Designing a minibinder against a Nudix hydrolase domain

The target is a Nudix hydrolase domain-containing protein from the Parcubacteria group.

Target sequence: MKIRLLKKSDIYEKLLNIVDANDNIIGVNSREEIHQNGWRHREIHVYFITPNKKIIFQHRAKDKDTFPDLLDATVGGHVEIGQSYAETAIKETEEETGVKINESDLRLINKIKKYSADKVTGKLNNALNSRYLYIYRGNINDLKIEAGKALGFETYTLDELMHLSTENQARFIPYILKFATTELAEFIKNLKL

Starting binder sequence: PTAKEKTLMRLTIQVLKEQKEEHGRPFILPIPEFEKLLEIVKNQDVTDEELKKLIAERVIPVN

A model of the two together, with the target as the first chain:
Amino acid sequence: MKIRLLKKSDIYEKLLNIVDANDNIIGVNSREEIHQNGWRHREIHVYFITPNKKIIFQHRAKDKDTFPDLLDATVGGHVEIGQSYAETAIKETEEETGVKINESDLRLINKIKKYSADKVTGKLNNALNSRYLYIYRGNINDLKIEAGKALGFETYTLDELMHLSTENQARFIPYILKFATTELAEFIKNLKL
Amino acid sequence: PTAKEKTLMRLTIQVLKEQKEEHGRPFILPIPEFEKLLEIVKNQDVTDEELKKLIAERVIPVN
Repeated sequence: MKIRLLKKSDIYEKLLNIVDANDNIIGVNSREEIHQNGWRHREIHVYFITPNKKIIFQHRAKDKDTFPDLLDATVGGHVEIGQSYAETAIKETEEETGVKINESDLRLINKIKKYSADKVTGKLNNALNSRYLYIYRGNINDLKIEAGKALGFETYTLDELMHLSTENQARFIPYILKFATTELAEFIKNLKL
Repeated sequence: PTAKEKTLMRLTIQVLKEQKEEHGRPFILPIPEFEKLLEIVKNQDVTDEELKKLIAERVIPVN
């Protein structure tokens, strides 16, 4: 098979599930249309923590259409048709960090309803988001950076997150920092490692 | 996914965009209709033109 048969014409926009408030699948459309119309869809986040309870954040690329250059959950992604939340978390974890995990390695923190509007792009994010924790026992320098998507990973202790300067708080996506200093922090405090 | 499943997904996006442009409002493909189309592509040889027509018959407008 010639390389031309595998060129960018084989890259396509993915179909996502549209869901109701009770997480029942009602239909499908493209990611673009879903965000343009504010239709509810499914997302995941995975937060890596170390055995000594540091949290790992993904540094988003400077050319991202939303939240450029900001710190985000370790892993994030949209649930595609035919996939579960957990299957998506496993797939996106490997794609975004190079780490292969099993479903049993994931701990569900919670599932939330999320809505936001991006004034710059006009995109609406109406999602059910399953948020997982994964205990990462490797070296942060061994995490693989997905080319064109991220600049790298940064670690923070809970104490550091609670005492960030205003300037350093602004390095984070606001709802990520809020979650990290509240619900995630509480989950970690109660976690036996 | 298979090559046939990838073709269905690509053409579904294309048809939904075409219907939106033609009718001035967004459309969706209901999940039972998508499942029927999956069975068709698994069991039959259909051209891209035939598949677009089958998709177009099954999409519905959204307010």

However reasonable they look, the structures and binding effects we discuss are computed predictions, not measurements.

We begin with K6L + I13F + P26F, which is expected to reduce affinity greatly. In the starting binder, Lys6 and Ile13 lie on the first helix, with Lys6 against target Tyr12 and Ile13 among target Glu13, Leu15 and Ser30. The binder's loop residue Pro26 rests on target Asn37 and Trp39. The variant cannot be placed reliably, so we have no new contacts to compare. The added rings may crowd the interface, but we cannot single out any edit.

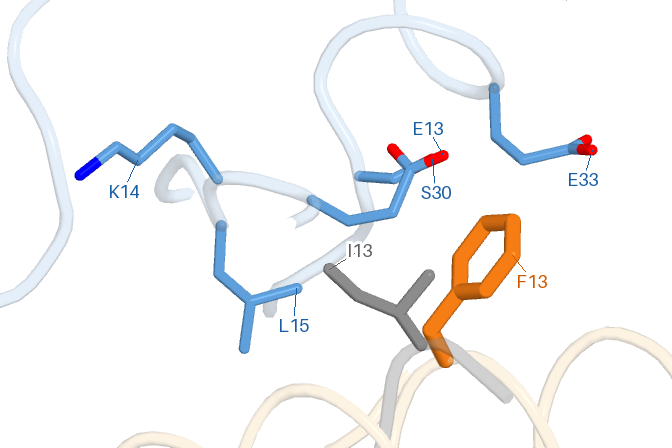
I13F is shown near target Glu13, Leu15 and Ser30, with the old side chain gray, the new one orange and target residues blue. In every panel, a dashed line is a polar contact in that particular model; the text counts only contacts that most of the models share.

Round two, M9F + I31Y + F34L, is predicted to bind far better. Phe9 keeps methionine's contacts with target Leu15 and Ile81, offering these greasy side chains a broad, rigid ring. On the binder's second helix, Tyr31 still touches target Ile25 and adds a hydrogen bond between its backbone and that of target Ile26. Position 34, now leucine, leaves target Leu15 and Ile81 for Val28. This round cannot divide the credit, and all three edits enter the parent sequence.

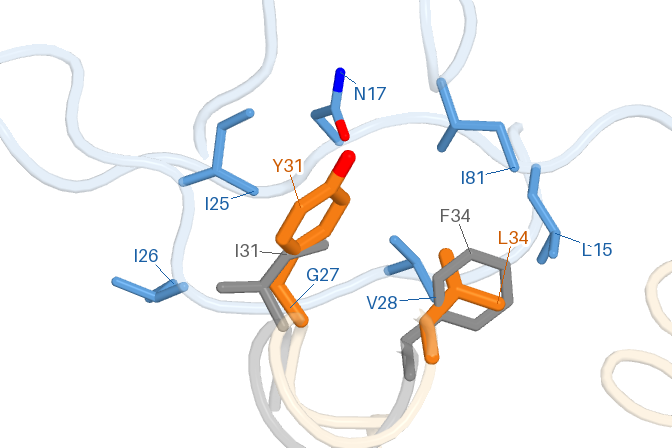
I31Y and F34L are shown with target Leu15, Ile25, Ile26, Val28 and Ile81.

Next comes K17V + F27Q + Y31F, predicted to be very harmful. Binder Val17 cannot make lysine's salt bridge to target Glu13, while Gln27 keeps the backbone hydrogen bond to target Asn29. Phe31 retains tyrosine's contacts and also leans on target Ile26. Meanwhile, binder Ile28 gains target Gly27 but loses Trp39. The missing charge, the missing hydroxyl or the altered loop could each matter.

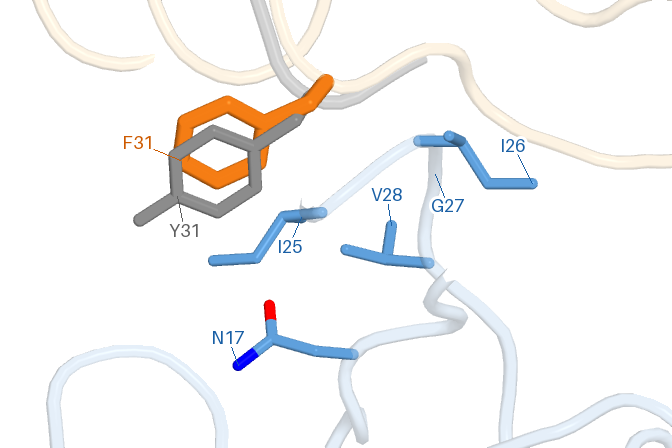
Y31F is shown beside target Ile25, Ile26 and Val28.

In round four, Y31I alone is expected to reduce affinity sharply. Isoleucine still touches target Ile25, but the backbone bond to target Ile26 disappears, as does binder Lys17's salt bridge. This reversal isolates one of round two's edits and shows that Tyr31 matters in the parent sequence. Its side chain probably helps seat the backbone against the target's strand.

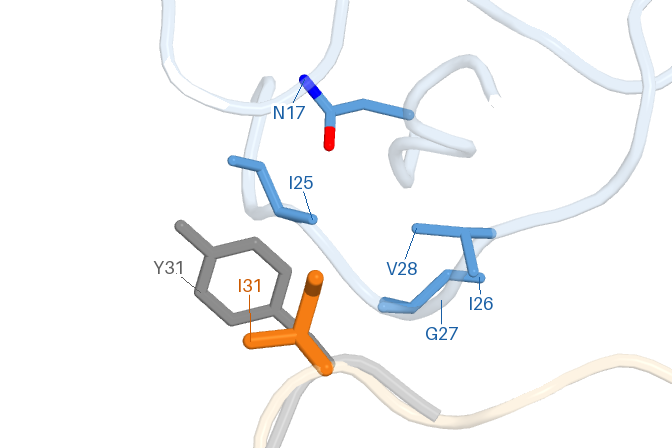
Y31I is shown beside target Ile25, Ile26 and Val28.

With L29Y, the binder is predicted to bind much worse. Leu29, in the binder's loop, both touches target Val28 and pairs with it through a backbone hydrogen bond. Tyrosine does the same, so the contacts do not explain the drop. Perhaps its larger, more polar ring fits poorly here.

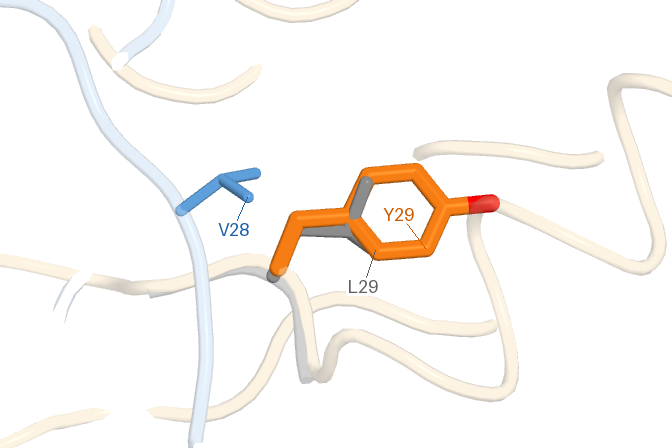
L29Y is shown next to target Val28.

Round six combines K17L + K20A + Y31F and is predicted to be harmful. Binder Leu17 trades the salt bridge with target Glu13 for simple contact with Glu33. Ala20 gives up everything Lys20 did, including a salt bridge to target Glu33 and a hydrogen bond to Gln36. Phe31 preserves tyrosine's contacts. Taking positive charges away from an acidic patch is a plausible cause, although this round shares Y31F with round three and we cannot clear that edit.

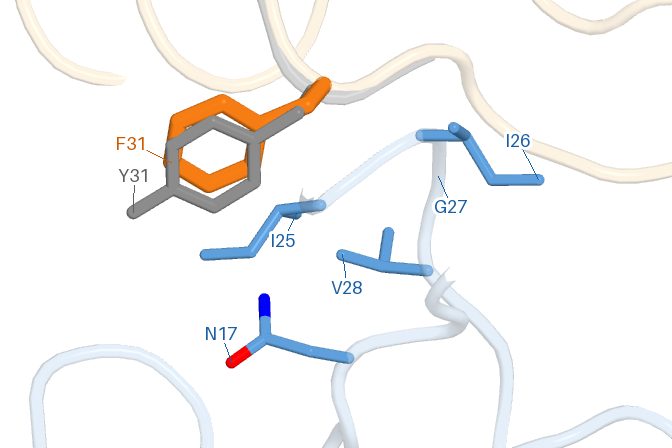
Y31F is shown with target Asn17, Ile25, Ile26 and Val28.

For I13V + L16P + F27M, we expect a large reduction in affinity. In the parent sequence, Ile13 meets target Glu13, Leu15 and Ser30, while Leu16 lies against target Asn29 and Phe27 bonds to that same residue through the backbone. The variant has no dependable modelled position on the target. Proline within a helix is a natural suspect, because it lacks the amide hydrogen that helices need, but it is not tested alone.

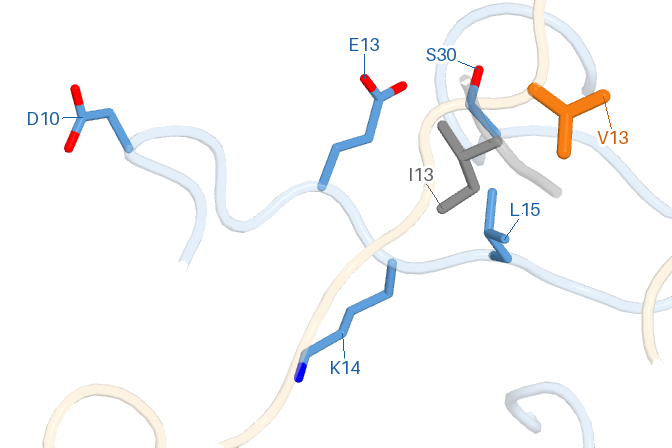
I13V is shown near target Glu13, Leu15 and Ser30.

Round eight's single edit, F9L, is predicted to bind worse. Leucine reaches target Leu15 and Ile81 just as phenylalanine does. With the partners unchanged, the likely difference is that the ring covers this hydrophobic patch more fully.

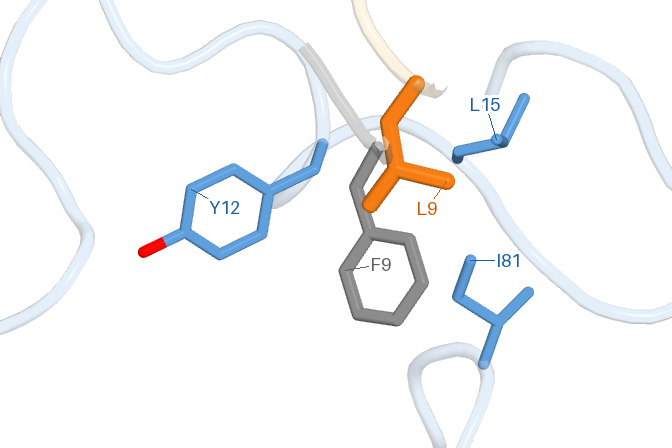
F9L is shown with target Tyr12, Leu15 and Ile81.

A large loss of affinity is expected from K17N + P26A + L29Y. These edits remove the binder's charge facing target Glu13, trim the proline resting on target Asn37 and Trp39, and bring back tyrosine beside target Val28. No trustworthy binding arrangement emerges. Since L29Y is very unfavorable by itself, we learn little about the other two.

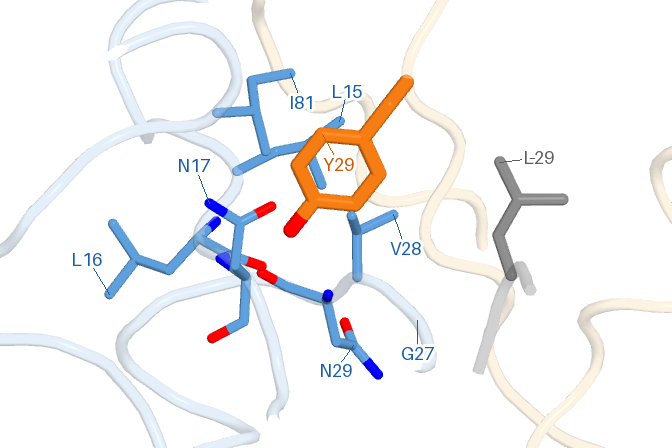
L29Y is shown near target Leu15, Val28 and Asn29, with the variant overlaid on the earlier design's pose.

In round ten, L29G is predicted to be harmful. Glycine keeps the backbone bond to target Val28 but has no side chain to lay against it, and binder Tyr31 loses its bond to target Ile26. Taken with the larger penalty for tyrosine, this suggests that position 29 wants a medium-sized hydrophobic residue that steadies the backbone pairing.

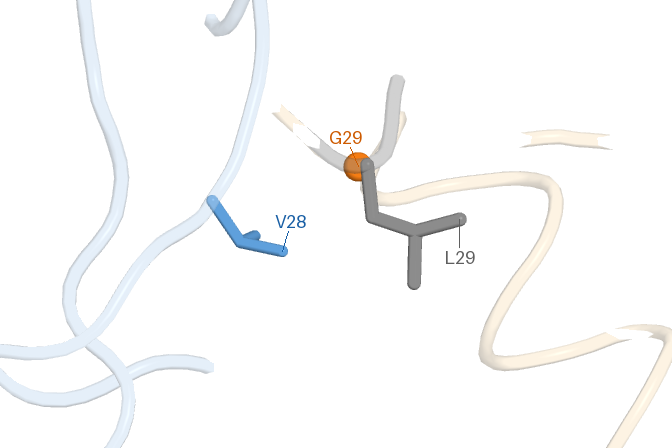
L29G is shown next to target Val28.

One position along, I28M is predicted to be harmless, with no real gain either. Binder Ile28 touches target Ile18 and Trp39, whereas methionine keeps only Ile18. That particular contact with the tryptophan therefore seems dispensable, at least with a hydrophobic replacement. The parent sequence keeps isoleucine.

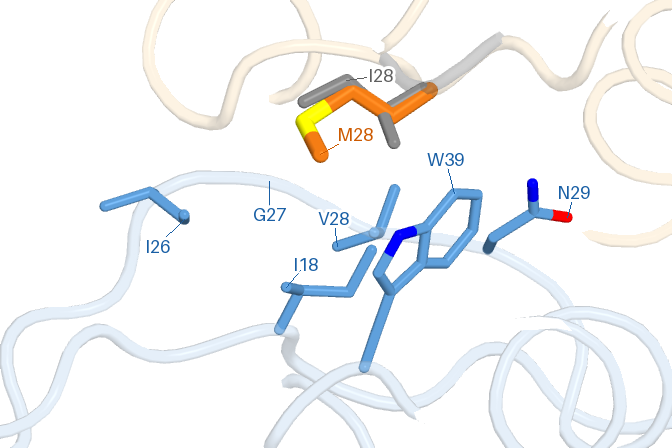
I28M is shown with target Ile18, Val28 and Trp39.

Round twelve makes T12I, which is expected to enhance affinity. Both residues contact target Leu15 from the binder's first helix. Isoleucine branches as threonine does, but replaces the hydroxyl with a larger hydrocarbon group, probably a better match for a leucine. Ile12 joins the parent sequence.

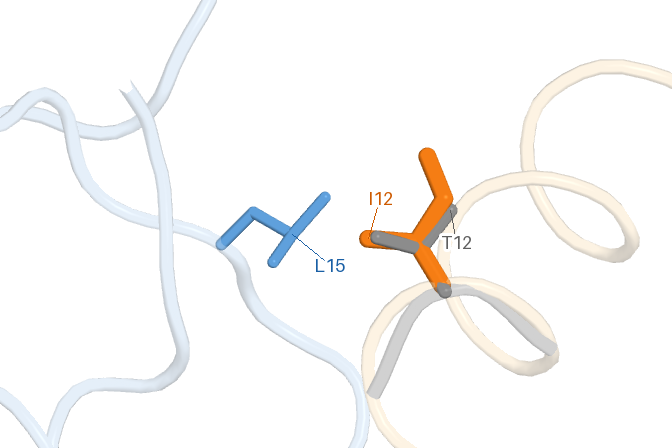
T12I is shown next to target Leu15.

A56E is expected to leave affinity essentially unchanged. Position 56 lies on the binder's third helix, and neither alanine nor glutamate makes lasting contact with the target, so the new charge has no evident partner there. The edit is not kept.

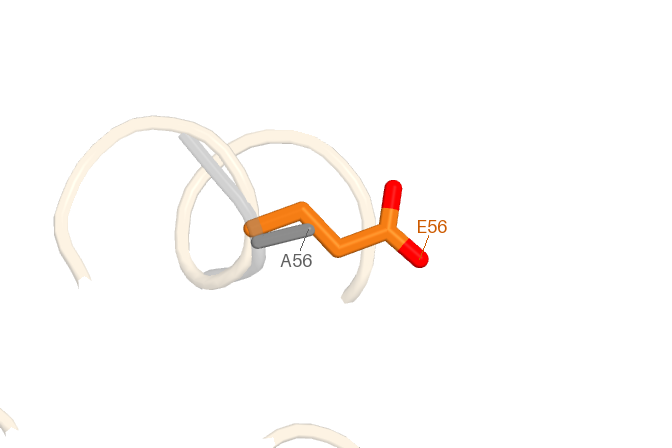
A56E is shown, with no target residue near enough to draw.

Round fourteen, L16A, is predicted to bind worse. Binder Leu16 lies against target Asn29, which alanine only grazes. Even a polar residue offers surface to cover, and the shorter side chain probably leaves a gap.

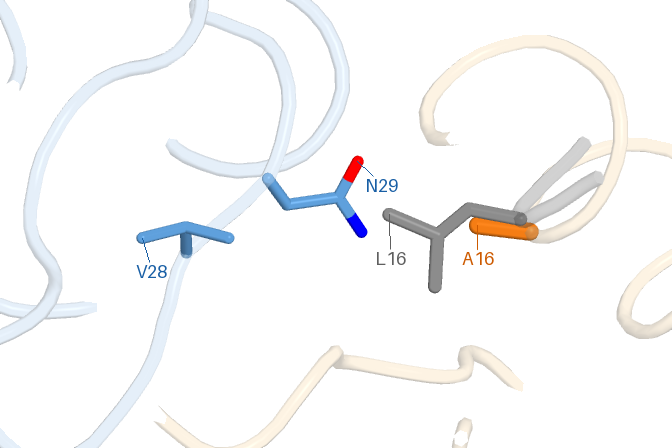
L16A is shown with target Val28 and Asn29.

The combination F27Y + T47S + L54E is predicted to be harmless, though not helpful. Binder Tyr27 maintains the hydrogen bond to target Asn29, as we might expect of a backbone interaction. Positions 47, in a loop, and 54, on the third helix, do not engage the target before or after. The parent sequence stays as it is.

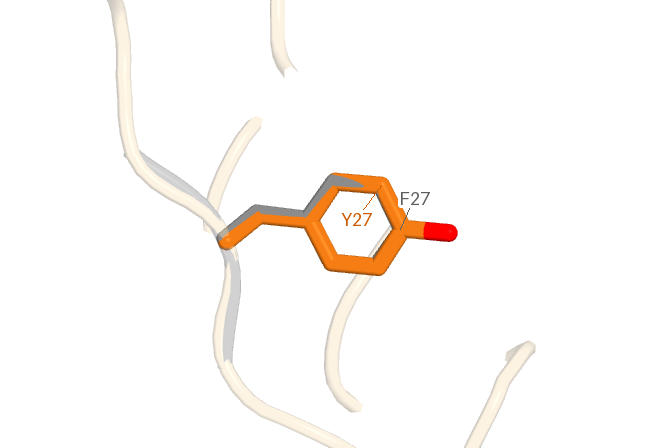
F27Y is shown, with no target residue in drawing range.

In round sixteen, F9K + I12L + I13L is expected to reduce affinity severely. All three binder positions keep their target partners, including Leu15, but binder Leu29 and Leu34 lose their side-chain contact with target Val28. Lysine brings a charge to the hydrophobic patch at target Leu15 and Ile81, which may be costly. The two leucines also reshape the helix face, so the blame remains uncertain.

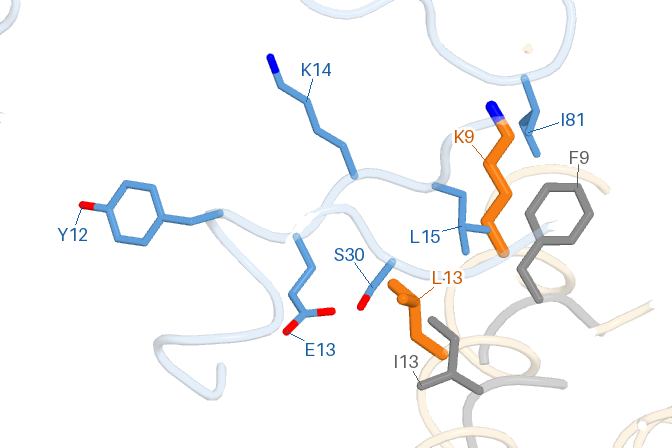
F9K and I13L are shown with target Glu13, Leu15, Ser30 and Ile81.

The best design overall is the parent sequence from round twelve, carrying M9F + T12I + I31Y + F34L. It has a confidently modelled interface and is predicted to bind far better than the starting binder.

Final binder sequence: PTAKEKTLFRLIIQVLKEQKEEHGRPFILPYPELEKLLEIVKNQDVTDEELKKLIAERVIPVN

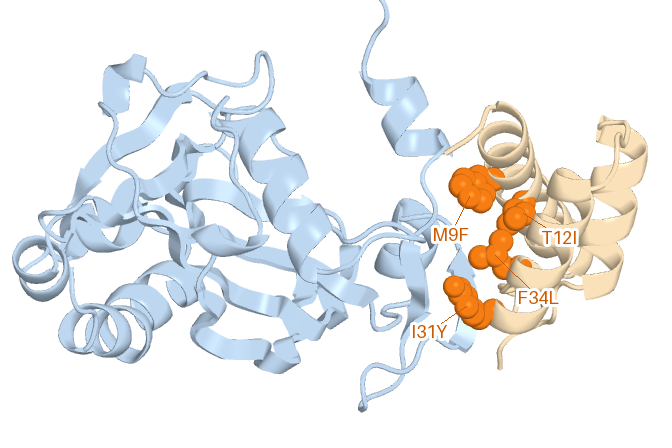
The whole final complex shows the target in pale blue, the binder in pale orange and the changed side chains as orange spheres.

So what does this target want? The predictions favor hydrophobic cover for target Leu15 and Ile81, with phenylalanine at binder position 9 and isoleucine at 12, alongside Ile13. They also favor backbone pairing along target Ile26 to Asn29, supported by a medium-sized leucine at binder position 29 and tyrosine at 31. Binder Leu34 adds contact with target Val28, and position 16 does better with leucine than alanine against target Asn29.

Less certainly, the predictions favor keeping binder Lys20 opposite target Glu33 and Gln36, and Pro26 against target Asn37 and Trp39. The case for Lys17 is weaker still, since its salt bridge is absent from the final model. Position 28 accepts methionine, while the changes tried at 47, 54 and 56 offer no predicted gain. The edits to avoid are those that shrink positions 9, 16 or 29, put tyrosine at 29, or return 31 to isoleucine. A charge at 9 and a proline in the first helix also look unwise, though both are seen only alongside other edits.